# Tuning a minibinder against a TonB-like protein

The target is a TonB-like protein from Gallaecimonas pentaromativorans, or possibly one domain of it. Its binding site combines an exposed strand edge with the face of a neighboring helix.

Target sequence: MKRILLPALLALAGCSEQPEPQACQGLAACAAQMQQRVVSHADWVCHPELAQYLVVVTVRLDRQGQALGLGVSHSSGNSMVDNQSLEAVQQSLPLYEVSSLSDADFAEASEINFTFAGLDR

Starting minibinder, 75 residues: MPRYWAEKDDDTLVLIFFDGDDREIRFPMKKGELDNIDEIAERLREKLKENGFPDFDREEAYNFLKVFLKFMKKR

In the starting model, the binder's first strand pairs with the target's edge, forming backbone hydrogen bonds from binder Tyr4, Ala6 and Lys8 to target Val72, Leu70 and Leu68. The binder's second helix lies against target Asn83, Leu86, Glu87 and Gln90.

None of these binders has been made or tested; all structures and binding outcomes are computed. Each round mutates the best design so far, and its mutations are kept only if predicted binding improves.

## Round 1

Does Val67→Ile + Phe71→Leu give stronger predicted binding than the starting design?

Prediction: No, binding weakens. On the binder's second helix, Phe71 covers the target from Ala67 to Leu70, whereas the smaller leucine only grazes that area. Binder Ile67 keeps valine's packing but loses the backbone hydrogen bond to target Gln90. Reduced aromatic coverage is a plausible cause, though either mutation could contribute.

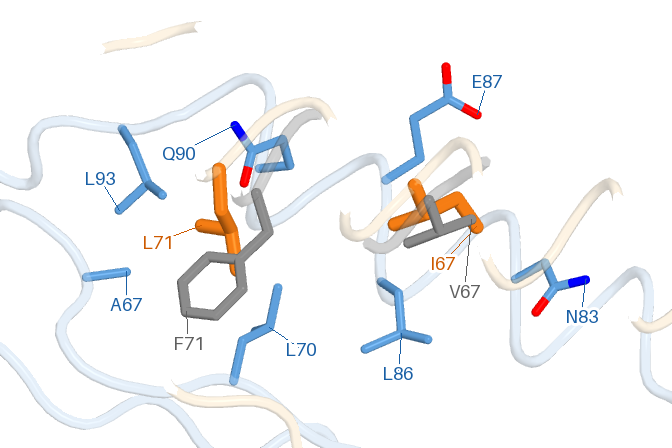
Val67→Ile + Phe71→Leu, with old side chains gray, new ones orange and target residues blue, including Leu70, Leu86 and Gln90. The close-ups each come from a single predicted structure, whose polar contacts are dashed; the description keeps to bonds found in a majority of the models.

## Round 2

Would Glu60→Thr + Lys74→Ala make a stronger or a weaker candidate in the model?

Prediction: Neither; it seems equivalent. Binder position 60, on the second helix, skims target Ser79 with either side chain. Binder Lys74 has no lasting contact, and alanine there only brushes target Gln90. Little is at stake in these contacts, which may explain the tie.

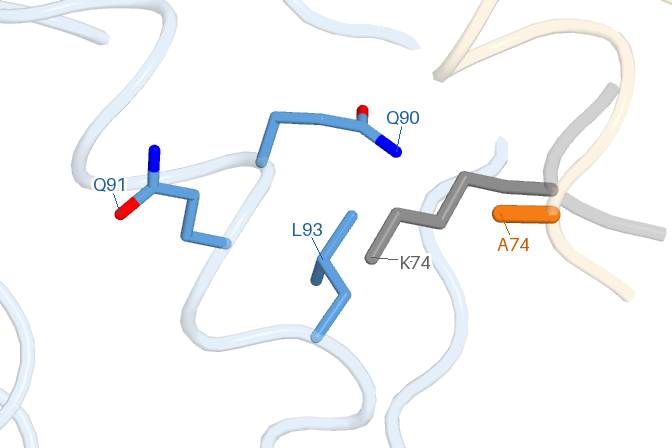
Lys74→Ala beside target Gln90, Gln91 and Leu93.

## Round 3

Could Glu60→Asp + Phe68→Arg boost the binder's expected affinity?

Prediction: No, it likely reduces binding sharply, and the complex can no longer be modelled reliably. Binder Phe68, on the second helix, makes only light contact with target Leu70 and Leu86, but both are hydrophobic. Placing a charge beside them is probably more disruptive than shortening the binder's acid at position 60.

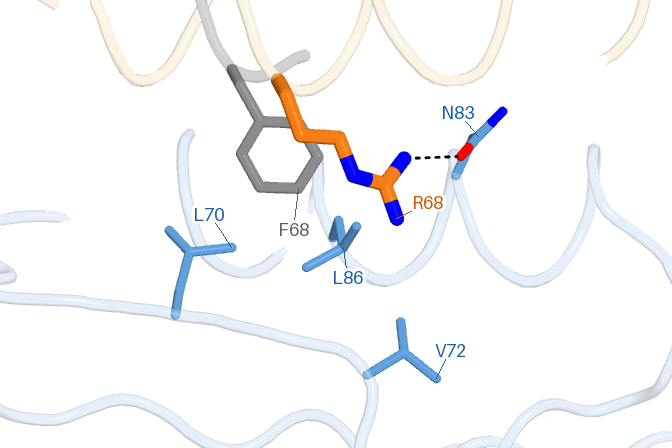
Phe68→Arg with target Leu70, Val72, Asn83 and Leu86.

## Round 4

How should Pro2→Lys + Ala6→Tyr rank against the best design so far?

Prediction: Far below it, with no dependable bound arrangement. Binder Pro2 sits in a loop at the fringe, near target Ser75, while binder Ala6 lies in the middle of the strand pairing, bonded to target Leu70. A bulky ring there may obstruct the pairing, although the proline's loss could also matter.

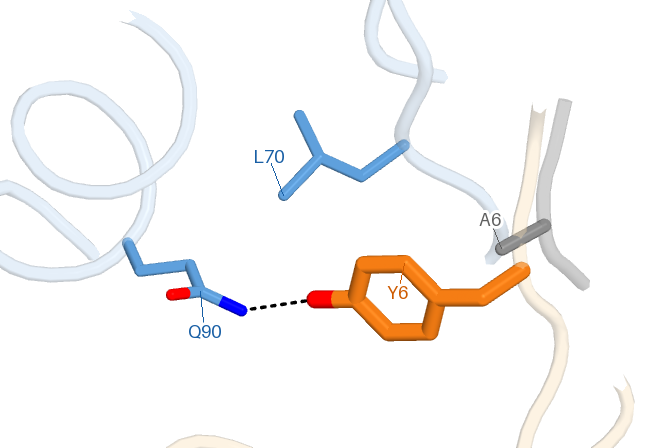
Ala6→Tyr near target Leu70 and Gln90.

## Round 5

Is Ala6→Thr + Phe71→Gln predicted to improve on the best design so far?

Prediction: No, it is a large step backward. The binder's placement becomes uncertain, so only the old contacts offer clues. Threonine adds a branch opposite target Leu70, and glutamine puts a polar amide in place of the ring covering that same residue. Either could spoil a close hydrophobic fit.

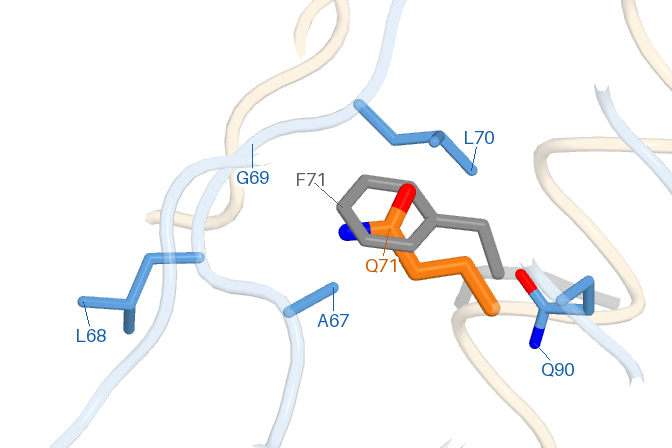
Phe71→Gln with target Ala67, Leu68, Gly69, Leu70 and Gln90.

## Round 6

Does Phe64→Tyr bring about stronger modelled binding?

Prediction: No, binding weakens. Either ring, on the binder's second helix, scarcely reaches target Asn83. The variant even gains contacts, including a hydrogen bond from binder Tyr4 to target Asn83, so contacts do not explain the decline. The added hydroxyl may be unwelcome in a spot suited to a nonpolar ring.

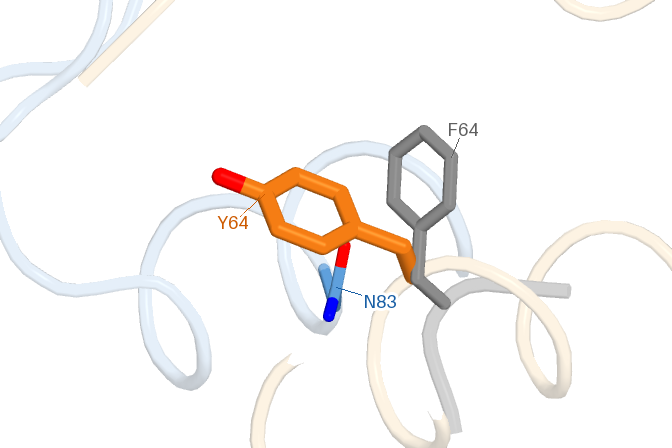
Phe64→Tyr beside target Asn83.

## Round 7

Would Ala6→Leu + Glu60→Gly be a stronger or a weaker candidate for binding in the model?

Prediction: Much weaker, it seems. No trustworthy complex remains to show whether binder position 6 still pairs with target Leu70. Every larger replacement for Ala6 has now accompanied a steep decline, which suggests limited room. None was tried alone, however, and here glycine may also loosen the binder's helix near target Ser79.

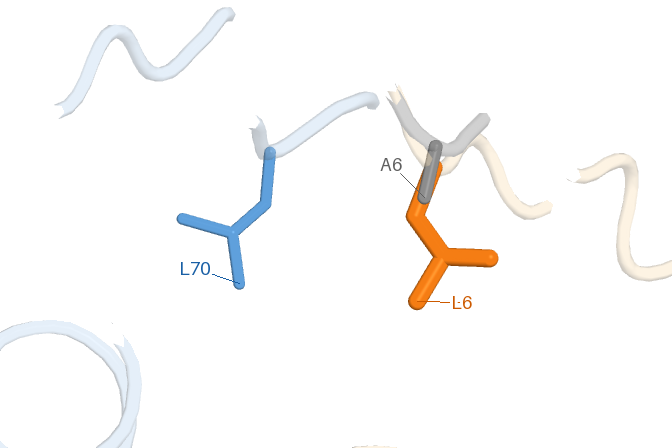
Ala6→Leu opposite target Leu70.

## Round 8

Could Phe71→Lys raise predicted affinity for the target?

Prediction: No, it likely reduces binding greatly, and no convincing complex emerges. A flexible, charged chain replaces the flat ring resting on target Ala67 through Leu70. This single mutation isolates binder position 71 and suggests that the patch needs broad nonpolar cover, consistent with the leucine and glutamine variants.

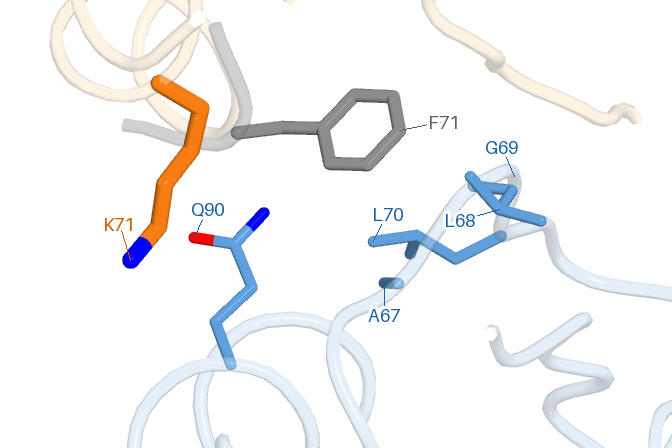
Phe71→Lys, laid onto the earlier design's pose, with target Ala67 through Leu70 and Gln90.

## Round 9

How should Trp5→Phe rank against the best design so far?

Prediction: Above it, so Phe5 is carried forward. On the binder's first strand, tryptophan lies across target Thr58, Val59, Arg60, Gly69, Leu70 and Gly71. Phenylalanine retains all but Val59 and Gly71. Extra contact therefore does not account for the gain; the smaller ring may settle more comfortably on the target's sheet.

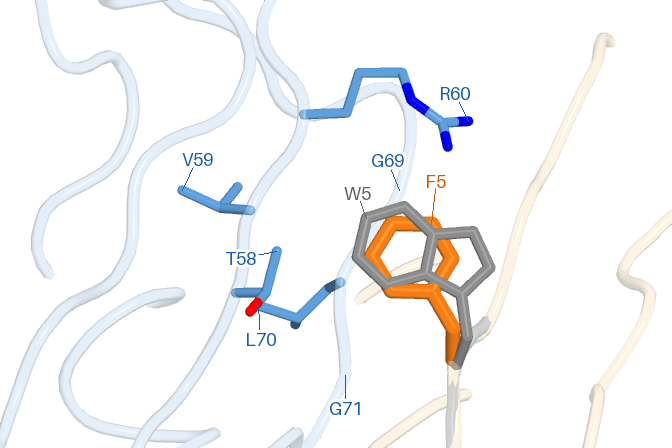
Trp5→Phe over target Thr58 through Arg60 and Gly69 through Gly71.

## Round 10

Is Glu60→Gln + Phe64→Glu predicted to improve on the best design so far?

Prediction: No, it is a major step backward, leaving the bound arrangement in doubt. The original binder residues only skim target Ser79 and Asn83. Trading a hydrophobic ring for a charge is the more drastic change and might undermine the packing of the binder's helix, though the two effects are not separated.

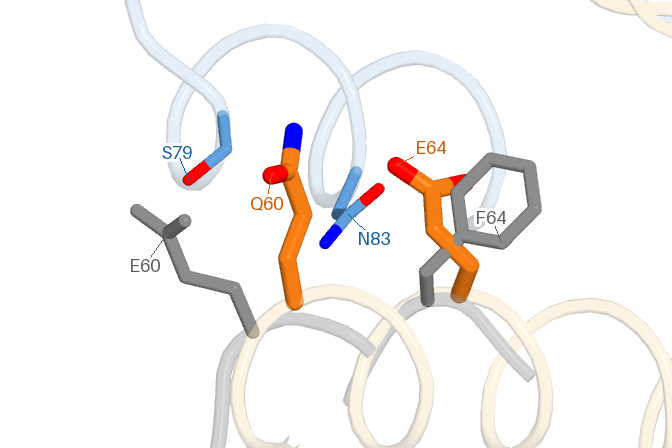
Glu60→Gln + Phe64→Glu near target Ser79 and Asn83.

## Round 11

Does Lys8→Val + Phe64→Ser lead to stronger computed binding?

Prediction: No, binding weakens greatly. Binder Val8 preserves the backbone bond to target Leu68, and Ser64 still grazes target Asn83, but binder Phe71 loses a backbone hydrogen bond to target Gln90. All three variants replacing Phe64 fare worse, so its nonpolar ring may help position the helix. Valine could share the blame here.

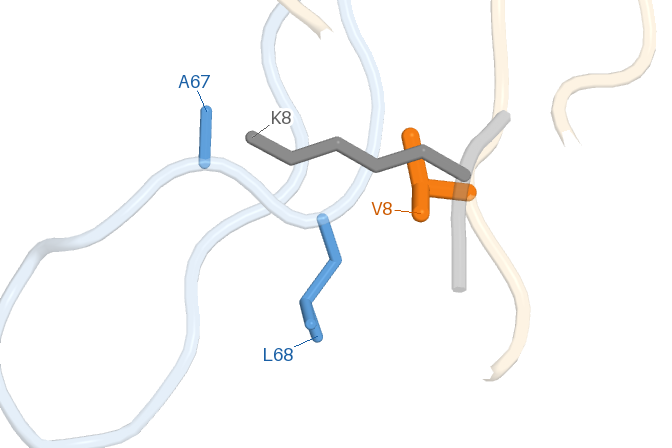
Lys8→Val beside target Ala67 and Leu68.

## Round 12

Would Val67→Tyr be expected to make a stronger or a weaker binder?

Prediction: Far weaker, it seems. Tyrosine keeps valine's contacts with target Asn83, Glu87 and Gln90 but gives up the hydrophobic one with Leu86. Binder Phe71 and Lys74 also lose hydrogen bonds to target Gln90. The ring is probably too large for the space between the two helices.

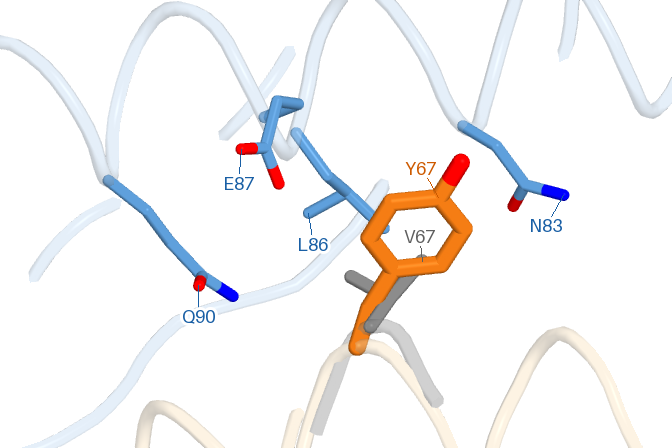
Val67→Tyr facing target Asn83, Leu86, Glu87 and Gln90.

## Round 13

Could Phe5→Tyr + Lys70→Arg boost modelled affinity?

Prediction: No, binding likely stays level. Binder Tyr5 still rests on target Thr58, Gly69 and Leu70, though no longer on Arg60. On the binder's second helix, arginine maintains lysine's salt bridge to target Glu87. Both swaps conserve the basic chemistry, which may be why little changes.

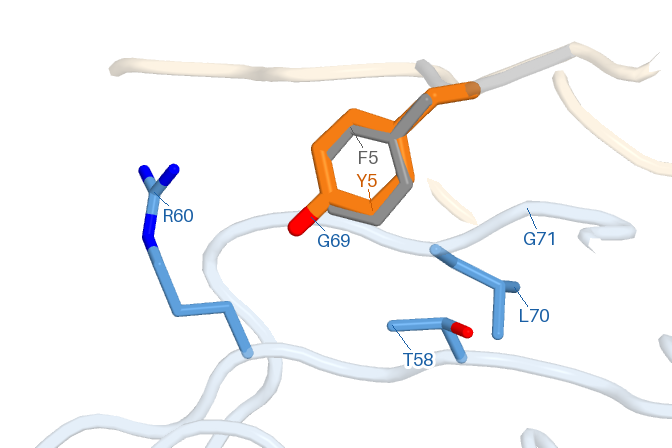
Phe5→Tyr with target Thr58, Arg60 and Gly69 through Gly71.

## Round 14

Where should Asn63→Gln + Arg75→His rank relative to the best design so far?

Prediction: Level with it. Before and after, binder position 63 on the second helix just reaches target Asn83, and position 75 at the chain's end brushes target Gln66. These peripheral positions appear to tolerate the polar substitutions.

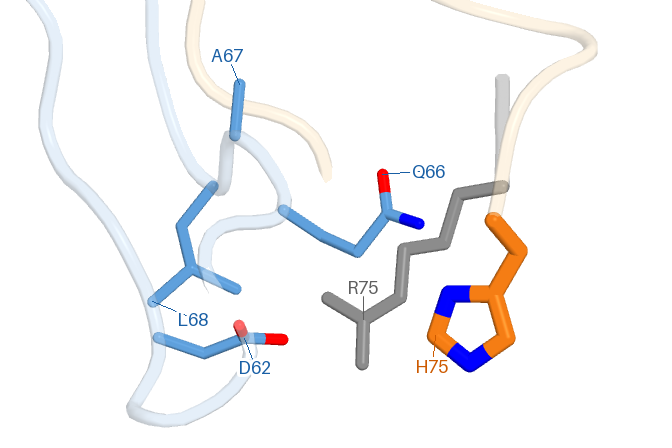
Arg75→His near target Asp62, Gln66, Ala67 and Leu68.

## Round 15

Is Glu60→Asp + Leu69→Ile predicted to improve on the best design so far?

Prediction: Yes, it is an improvement, and both mutations are kept. Binder position 60 still only skims target Ser79, and position 69 makes no lasting target contact with either side chain. The contacts offer no explanation; the effect may arise within the binder's second helix. Since Asp60 is tolerated here, Arg68 looks the likelier culprit in round 3.

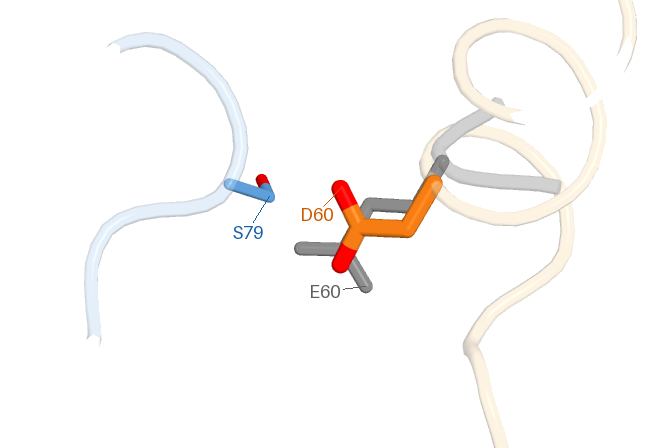
Glu60→Asp beside target Ser79.

## Round 16

Does Met72→Phe + Lys74→Asn bring about stronger predicted binding?

Prediction: Yes, stronger binding results, and both are carried forward. At the end of the binder's second helix, Lys74 lies against target Gln90 and bonds to its backbone; the shorter asparagine makes its own hydrogen bond to Gln90. Neither residue at binder position 72 steadily touches the target. A neater polar contact or firmer internal packing could explain the gain, but neither is isolated.

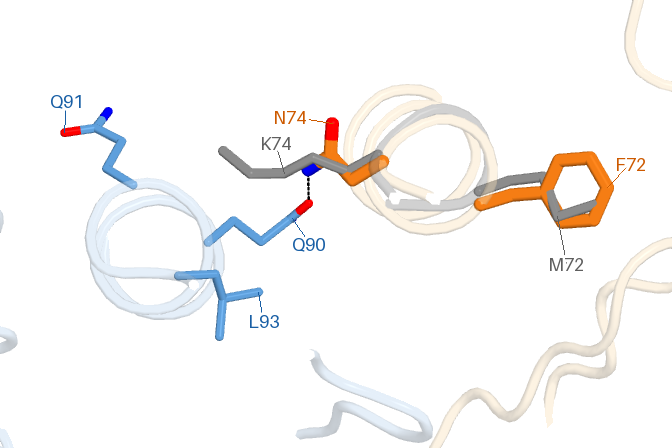
Met72→Phe + Lys74→Asn with target Gln90, Gln91 and Leu93.

## Round 17

Would Tyr4→Ile + Val67→Ile make a stronger or a weaker candidate in the model?

Prediction: Much weaker, it seems. Binder Tyr4 pairs with the backbone of target Val72 and presses against Val72 and Leu86, whereas isoleucine merely grazes Gly71 and Val72. Binder Met1 also leaves target Ser75. Binder Ile67 retains valine's contacts and adds target Glu87, so the lost strand anchor is the likelier cause, although Ile67 also featured in the decline of round 1.

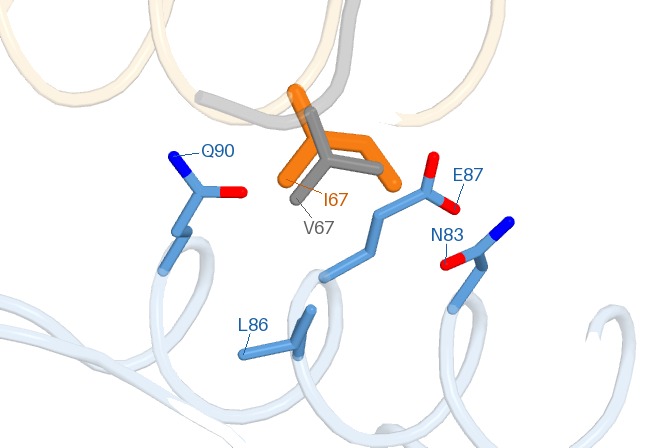
Val67→Ile facing target Asn83, Leu86, Glu87 and Gln90.

## Which design ranks highest?

The design from round 16 is predicted to bind far better than the start, and its interface is modelled with confidence. It carries Trp5→Phe + Glu60→Asp + Leu69→Ile + Met72→Phe + Lys74→Asn.

Final sequence: MPRYFAEKDDDTLVLIFFDGDDREIRFPMKKGELDNIDEIAERLREKLKENGFPDFDREDAYNFLKVFIKFFKNR

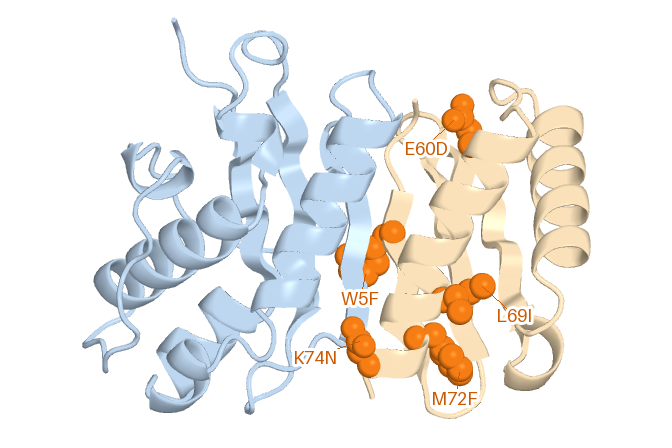
The final complex, with the target pale blue, the binder pale orange and side chains that differ from the start as orange spheres.

## What does this target want from a binder?

The predictions favor a strand that pairs with target Val72, Leu70 and Leu68 through binder positions 4, 6 and 8. The preferred pattern has tyrosine at 4, a small alanine at 6 and a single aromatic ring at 5, while binder Glu7 forms a salt bridge with target Arg60.

On the binder's second helix, they favor compact Val67 and nonpolar Phe68 against target Leu86, Phe71 over the strand edge, and Phe64 despite its slight contact. Asp60 with Ile69, and Phe72 with the hydrogen-bonding Asn74, are favored as pairs.

The predictions argue against a charge at binder position 71, a bulky ring at 67 and added polarity at 64. On the less direct evidence of paired mutations, they also discourage enlarging Ala6, removing the ring at 4 and placing a charge at 68.